A computed design run for an antibody against a DUF2141 protein

The target is a DUF2141 domain-containing protein from Ignavibacteria, possibly a single domain of it: MQKFIFVISSIVTLFQFNSLASDGEKNFFTVVEVVTPSKEVYDDGIYRTMFSSFYVVDEAGNKIISSGEVFDYAAKIKLSEGKYKIFFRNLNDQLVQKVIIVERGNYLRIKLD

The starting antibody Fv, numbered sequentially along each chain, is: VH: EVQLVESGGGLVQPKGSLKLSCAASGFTFSDNSMNWVRQAPGKGLEWVARIRSKANGGVTYYADSVKDRFTISRDDSQSMLYLQMNNLKTEDTAMYYCVRQPFDYWGQGTSVTVSS VL: DIQMTQSPASLSASVGETVTITCRASGNVDEVLAWFQQKQGKSPQLLVYNADSLDDGVPSRFSGSGSGTQYSLKINSLQPEDFGSYYCQHSYLESYTFGGGTKLEIK

The two are predicted to dock like this:
Amino acid sequence: MQKFIFVISSIVTLFQFNSLASDGEKNFFTVVEVVTPSKEVYDDGIYRTMFSSFYVVDEAGNKIISSGEVFDYAAKIKLSEGKYKIFFRNLNDQLVQKVIIVERGNYLRIKLD
Amino acid sequence: EVQLVESGGGLVQPKGSLKLSCAASGFTFSDNSMNWVRQAPGKGLEWVARIRSKANGGVTYYADSVKDRFTISRDDSQSMLYLQMNNLKTEDTAMYYCVRQPFDYWGQGTSVTVSS
Amino acid sequence: DIQMTQSPASLSASVGETVTITCRASGNVDEVLAWFQQKQGKSPQLLVYNADSLDDGVPSRFSGSGSGTQYSLKINSLQPEDFGSYYCQHSYLESYTFGGGTKLEIK
């Protein structure tokens, strides 16, 4: 059974899954900063940066993370090494995807246009 | 199993150059970021440089103390990591380790002495 | 750059005691933090990754903990083979930093 632990960095924390580790493999995680397209929005008396929502699909096709709307700072998530798809809205408000390859136990910043 | 074997260390004069090599085996070298870490005699560990996998653009990063003097590179077809060290200073004297990201496997090190 | 402040710099303890080594980061490292043991004349060896996960073959008397900017390595029931130097290290952003190290001597 695969699980991933997910942390969305705005002010709120989330739940987690683990991926299944093979025999003798270490389960390092990488912090992935997902920088989706953003715009300035008026919210409760101030202007804030809003990043487009995204979701992450693992190699088996399971949706493992759903960000919701992200404010002020781009979201940070924790992923095990592997291949993933990130689905997000581009600058033309179209749902698109990008394949990413996450290396072991590191930090990865991904800018999505 | 995973092995990292450094070579190319030695005695060199200040302002000289030296190229270190690291032969990797036992894993898919091209899928991994690689690092150089050094340790001066009787001192602690200092990260020197890293190079990301080709899939992540092969991007390089350096400690401020070596920036513009050292160049990290890789040859994925030969499973080799390199460190070209130019304009060497006495403070570069250290044991130099080849390390696989995320620091789970270290080589035995190669010694560099910068002395006139 | 995120700096790691490791303490204490040296420590003497008896076999059977429990010791704790700490590292403080100057900024959040999001648990991308490791602990290493180095025996005299040898390469460092990984003990703990992801702040709290033991590497394969590491005795269960070792444990890591912490989050954000503060991290600890605890060694329960200290054994003679545990003497040596210990380093914390983050591999979070673009530049990586080791703590200054702790020399553990067993009396």

All structures and binding effects described here come from computation, and none has been measured in an experiment.

The first variant combines H:N56R and L:Y92G (H: and L: mark the binder's heavy and light chains, and unprefixed residues are the target's). H:Asn56 in CDR-H2 hydrogen-bonds to Glu103, while L:Tyr92 in CDR-L3 rests against Val31 and Tyr107 and hydrogen-bonds to Lys76. Predicted binding is far weaker, so the starting design remains the incumbent, the best so far. The variant cannot be placed reliably on the target, leaving its contacts unknown. Arginine might seem to suit a glutamate, but any benefit could be swamped by the loss of the tyrosine ring.

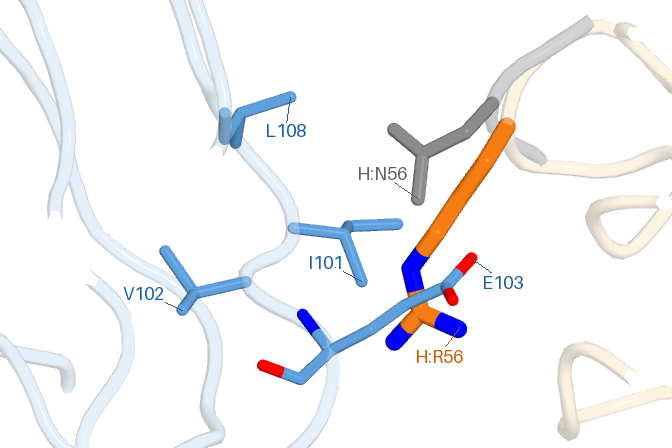
H:N56R near Ile101, Val102, Glu103 and Leu108, with the variant laid onto the earlier pose and the old side chain gray, the new one orange and target residues blue. The close-ups each come from a single predicted structure, whose polar contacts are dashed; the text goes by what most predictions agree on, which may be fewer bonds.

Next come H:P102S and L:Y96W. H:Pro102 in CDR-H3 nestles against Phe28, Arg104 and Gly105, and L:Tyr96 in CDR-L3 hydrogen-bonds to Asn106. The predicted effect is negative, and no dependable pose emerges. Serine lacks proline's rigid, nonpolar ring and tryptophan lacks tyrosine's hydroxyl, so either could be responsible.

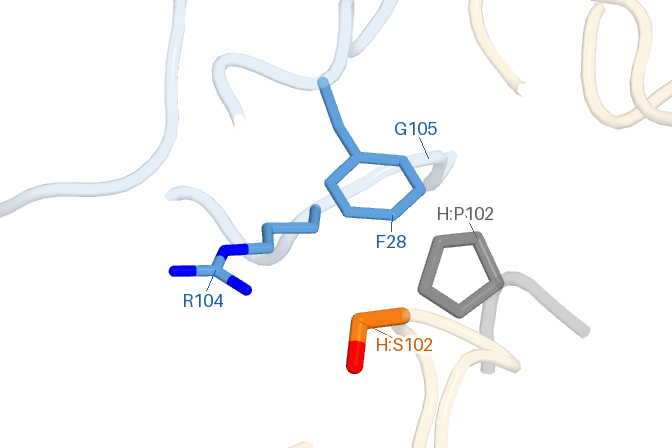
H:P102S beside Phe28, Arg104 and Gly105.

Another variant changes the same proline with H:P102L and adds L:D30E in CDR-L1, where the aspartate forms a salt bridge with Lys76. It ranks far lower, again without a trustworthy pose. Leucine is nonpolar too, so proline's compact shape or its hold on the backbone may be what matters, although the light-chain replacement clouds that reading.

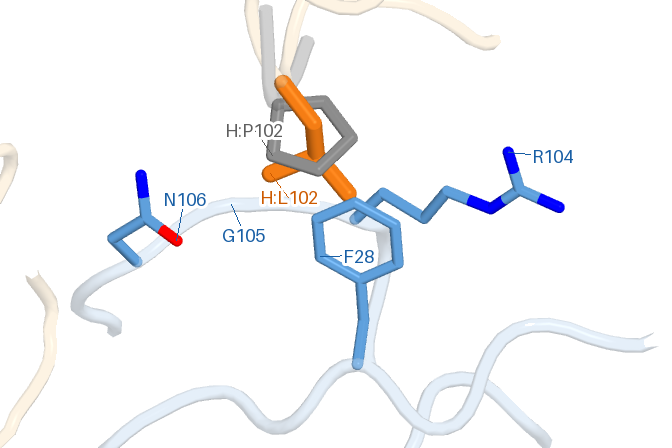
H:P102L among Phe28, Arg104, Gly105 and Asn106.

L:D30G and L:D55E alter acidic residues that face lysines: L:Asp30 pairs with Lys76, and L:Asp55 in CDR-L2 lies against Lys26 in a salt bridge. The combination is predicted to be very harmful, and the binding geometry is unresolved. Glycine removes a charge outright, while glutamate keeps one but extends its reach, which could spoil a well-spaced ion pair.

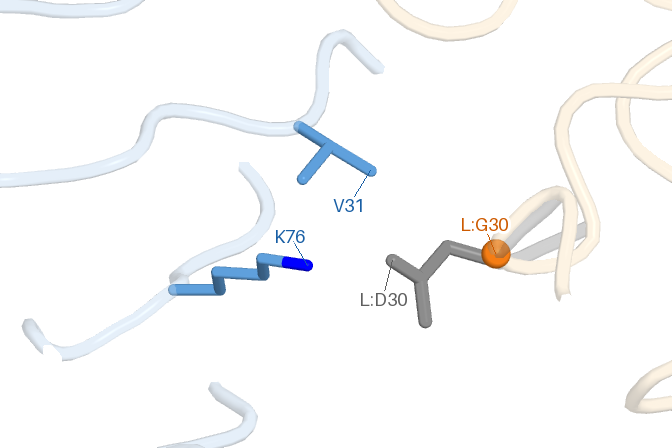
L:D30G near Val31 and Lys76, with the variant laid onto the earlier pose.

H:D31Y and H:D104Y each exchange an acid for an aromatic ring. H:Asp31 in CDR-H1 only grazes Glu103, whereas H:Asp104 in CDR-H3 leans on Lys26 and Phe28 and forms salt bridges with Lys26 and Arg104. Binding is predicted to diminish sharply. There is no reliable pose to inspect, but losing the acid between those positive side chains is the likelier cause.

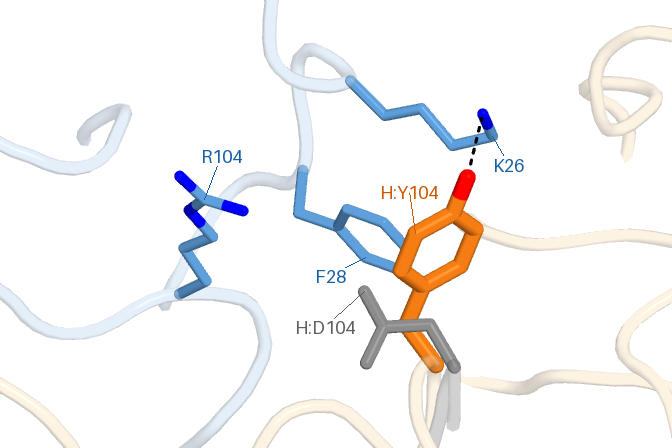
H:D104Y with Lys26, Phe28 and Arg104.

The following variant carries L:Y49R and L:S91P. The framework residue L:Tyr49 lies against Lys26 and Phe28 and hydrogen-bonds to the backbone of Asn27; L:Ser91 in CDR-L3 brushes Gly105, Asn106 and Tyr107. This design ranks much lower and has no well-defined placement. Arginine would trade an aromatic surface for a positive charge beside Lys26, and proline could distort CDR-L3.

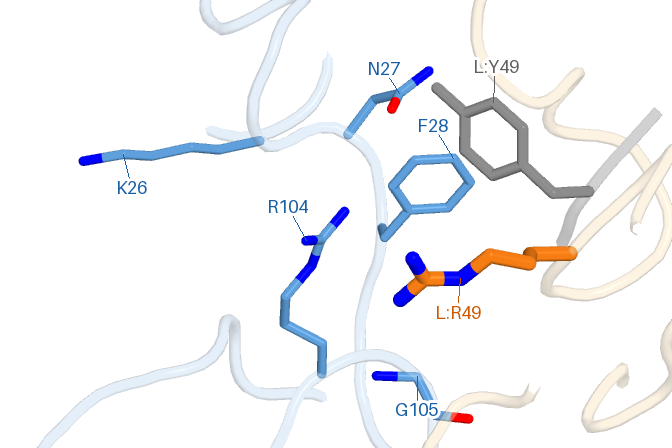
L:Y49R near Lys26, Asn27, Phe28, Arg104 and Gly105.

H:N32H and H:S53H bring histidines toward the target's Glu103 loop. H:Asn32 in CDR-H1 has marginal contact with Glu103 and Arg104, and H:Ser53 in CDR-H2 hydrogen-bonds to Glu103 through backbone and side chain. Predicted binding is weaker, with the pose left uncertain. A histidine ring may be too bulky to reproduce the serine's close hydrogen bonding.

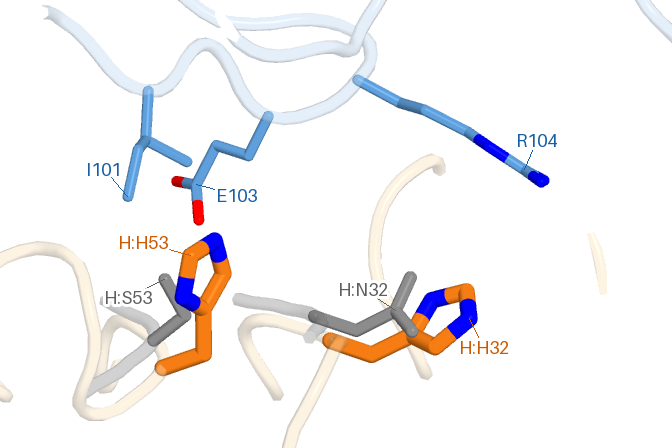
H:S53H and H:N32H around Ile101, Glu103 and Arg104.

H:D104T and L:Y49F both affect residues that meet Lys26 and Phe28. The aspartate also pairs with Arg104, and the tyrosine hydrogen-bonds to the Asn27 backbone. The predicted effect is strongly negative, and the complex cannot be modelled with confidence. Threonine gives up the charge and phenylalanine the hydroxyl, and this variant alone cannot separate their costs.

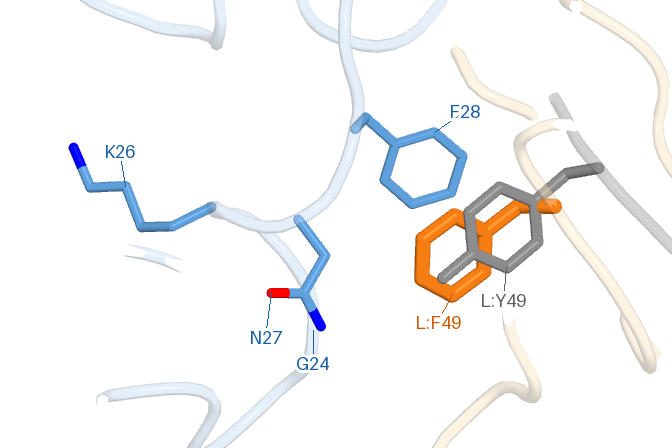
L:Y49F beside Gly24, Lys26, Asn27 and Phe28.

In CDR-H2, H:R52Y and H:A55T replace residues on the fringe of the contact: the arginine just reaches Glu103 and Leu108, and the alanine just reaches Ile101. The pair is predicted to boost binding, and the variant becomes the incumbent. H:Tyr52 lies against Tyr107 and Leu108 and hydrogen-bonds to the Tyr107 backbone, while H:Thr55 settles against Ile101. Covering these nonpolar strand residues probably explains the gain, though the credit cannot be divided. Elsewhere, L:Asp30 switches from Lys76 to Lys78, H:Asp104 leaves Phe28, and L:Tyr49 loses its hydrogen bond to Asn27.

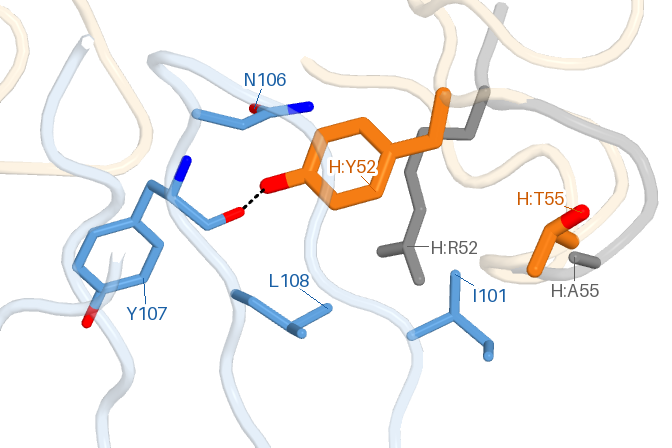
H:R52Y and H:A55T with Ile101, Asn106, Tyr107 and Leu108.

H:N56K and L:D30Y are made on this new background. H:Asn56 hydrogen-bonds to Glu103 and now touches Leu108, and L:Asp30 holds Lys78 through packing, a salt bridge and a backbone hydrogen bond. The variant ranks lower. H:Lys56 rests against Glu103 without forming a salt bridge, and L:Tyr30 contacts Val31 and Lys76 in place of Lys78. H:Tyr52 also loses its bond to the Tyr107 backbone. Some new contacts appear, including a hydrogen bond from H:Gln101 to Asn106, but they apparently fail to repay the losses.

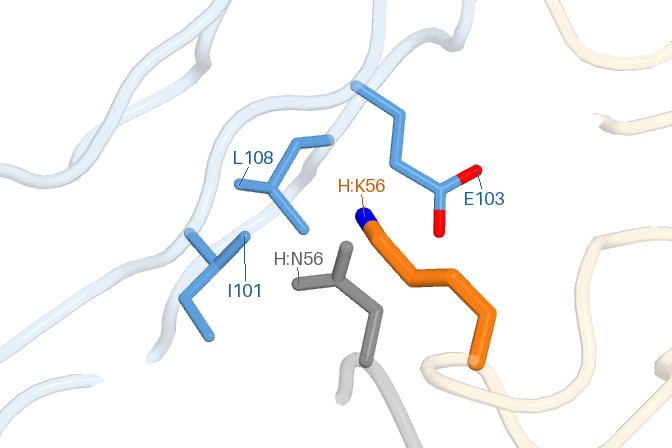
H:N56K near Ile101, Glu103 and Leu108.

H:D31N is then paired with L:Y49F. The aspartate still only skims Glu103, and the tyrosine lies against Lys26 and Phe28. These replacements are predicted to be harmless, but with no clear gain the incumbent stays. Both new residues keep their predecessors' contacts, suggesting that the ring at L:49 matters more than its hydroxyl. That points toward H:D104T as the trouble when it accompanied L:Y49F, with the caveat that the hydroxyl still had a partner then.

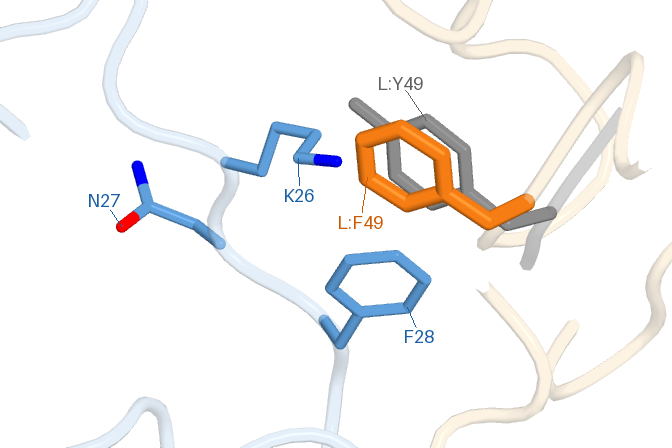
L:Y49F against Lys26, Asn27 and Phe28.

H:N56L replaces the asparagine contacting Glu103 and Leu108, and L:V32G removes a CDR-L1 side chain that sits against Val31. Predicted binding is much weaker. H:Leu56 touches Glu103 but cannot hydrogen-bond through its side chain, and L:Gly32 makes no lasting contact. L:Asp30 also loses its polar links to Lys78, and H:Pro102 parts from Gly105. Glycine may loosen CDR-L1, adding to the cost of the missing hydrogen bond in CDR-H2.

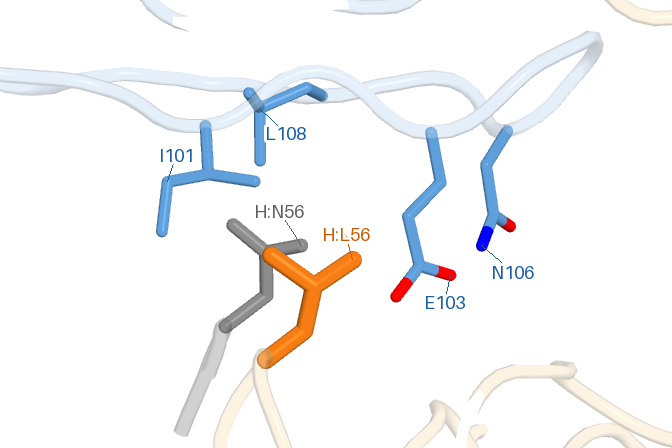
H:N56L with Ile101, Glu103, Asn106 and Leu108.

With H:S53D and L:D55G, the changes fall on the serine that hydrogen-bonds to Glu103 and the aspartate that pairs with Lys26. The result ranks far below the incumbent and yields no credible pose. Electrostatics offers a plausible explanation, since the variant puts an acid beside a glutamate and takes one away from a lysine.

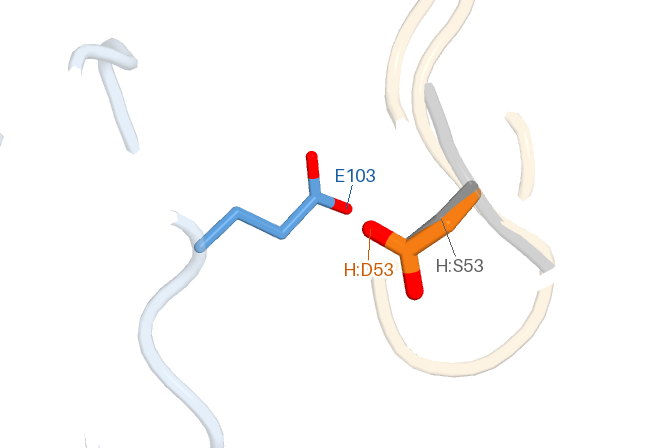
H:S53D beside Glu103, with the variant laid onto the earlier pose.

H:R50N and L:N50I alter the second CDR of each chain. H:Arg50 has only a glancing contact with Asn106, while L:Asn50 hydrogen-bonds to the backbone of Asn27 and Phe29 and lies against Phe28 and Phe29. The predicted effect is heavily negative, and the placement is unclear. Isoleucine might suit the phenylalanines, but it cannot satisfy the backbone groups as an amide does, which is a likely source of the loss.

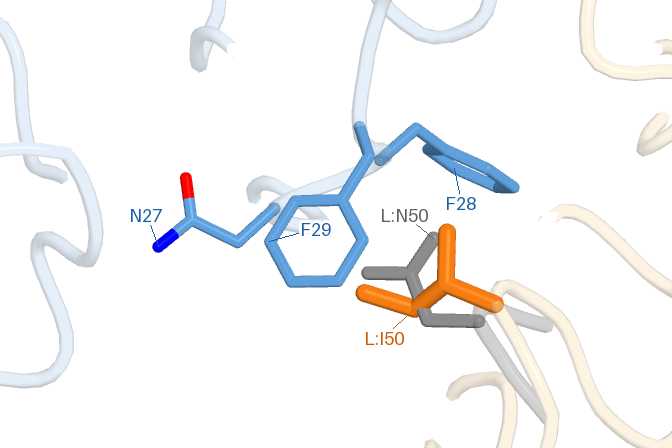
L:N50I near Asn27, Phe28 and Phe29, with the variant laid onto the earlier pose.

H:D31G accompanies H:N56Y. The aspartate is at the edge of contact with Glu103, and the asparagine hydrogen-bonds to that glutamate and touches Leu108. Predicted binding is stronger, and this variant takes over as incumbent. H:Gly31 stays peripheral, but H:Tyr56 spreads over Ile101, Glu103 and Leu108 and hydrogen-bonds to the backbone of Ile101 and Glu103. H:Thr55 gains packing and a hydrogen bond with Glu103, although H:Asp104 loses its bridge to Lys26. Tyrosine offers a broad ring together with a hydrogen-bonding group, a combination that arginine, lysine and leucine lack. It is the likelier contributor, but removing an acid near Glu103 may help too.

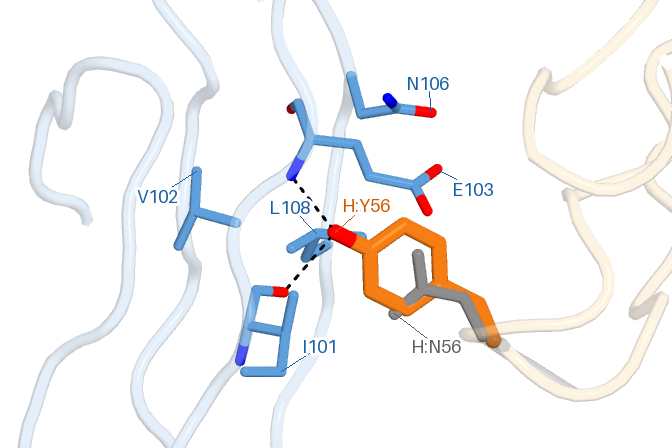
H:N56Y among Ile101, Val102, Glu103, Asn106 and Leu108, with the old binder laid onto the new pose.

L:D30E returns, now with L:L93Y in CDR-L3. The aspartate engages Lys78 by packing, a salt bridge and a backbone hydrogen bond, and the leucine at this stage touches Phe6. The pair is predicted to be helpful and is carried forward in a new incumbent. L:Glu30 keeps the packing and backbone bond but not the salt bridge, and L:Tyr93 only brushes Lys76 and Tyr107, so the contacts do not explain the gain. The tolerance of L:D30E here casts more suspicion on its earlier companion, H:P102L, though the background has changed.

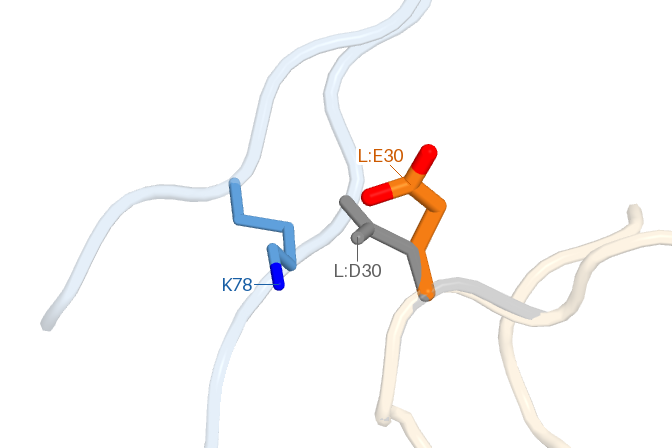
L:D30E beside Lys78, with the old binder laid onto the new pose.

H:D104V and L:Y96K follow. H:Asp104 bridges to Arg104 but also sits near the like-charged Asp23, and L:Tyr96 lightly touches Gly105, Asn106 and Tyr107. Binding is predicted to diminish, so neither replacement is kept. H:Val104 contacts Phe28, L:Lys96 scarcely reaches Gly105, and H:Pro102 loses its contact with Gly105. The Arg104 bridge may be worth more than relief from Asp23, in keeping with the tyrosine and threonine variants at H:104, although each had a second replacement.

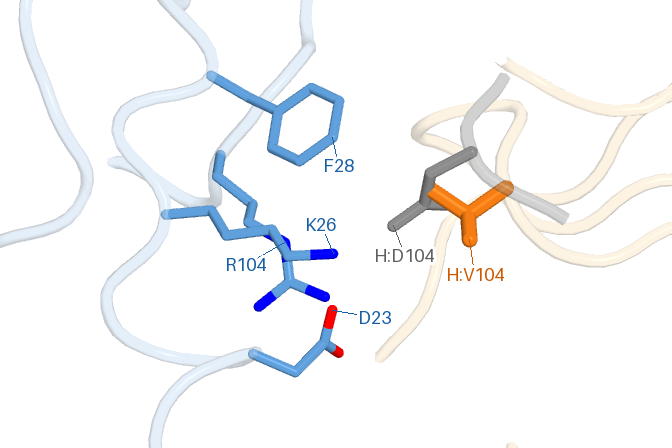
H:D104V with Asp23, Lys26, Phe28 and Arg104.

The best design overall carries H:D31G, H:R52Y, H:A55T, H:N56Y, L:D30E and L:L93Y. It ranks far higher than the start, and its interface is predicted with confidence.

Its sequence is: VH: EVQLVESGGGLVQPKGSLKLSCAASGFTFSGNSMNWVRQAPGKGLEWVARIYSKTYGGVTYYADSVKDRFTISRDDSQSMLYLQMNNLKTEDTAMYYCVRQPFDYWGQGTSVTVSS VL: DIQMTQSPASLSASVGETVTITCRASGNVEEVLAWFQQKQGKSPQLLVYNADSLDDGVPSRFSGSGSGTQYSLKINSLQPEDFGSYYCQHSYYESYTFGGGTKLEIK

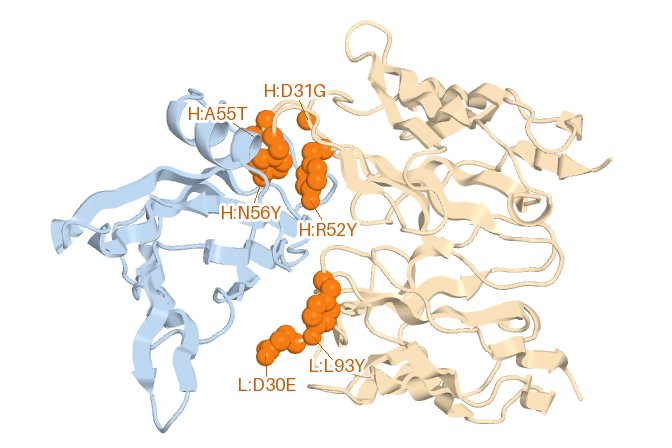
The final complex, with the target pale blue, the binder pale orange and side chains that differ from the start as orange spheres.

For this target, the predictions favor side chains that combine packing with hydrogen bonding around Ile101, Glu103, Tyr107 and Leu108: tyrosines at H:52 and H:56, threonine at H:55 and a small serine at H:53. At the loop from Lys26 to Phe29, they favor an aromatic ring at L:49, a backbone-binding asparagine at L:50 and proline at H:102. Valine at L:32 and tyrosine at L:92 cover Val31. The target's basic residues are best met by acids, with L:Asp55 at Lys26, H:Asp104 at Arg104, L:Glu31 at Lys78 and L:Glu94 at Arg109, though those two glutamates were never varied. An acid at L:30, beside Lys78, is also favored.

The same predictions argue against glycine in place of a well-engaged side chain, bulk or negative charge at H:53, lysine, arginine or leucine at H:56, and nonpolar substitutes for residues that make salt bridges or backbone hydrogen bonds. Because every variant changes two residues, these preferences are inferences about individual positions.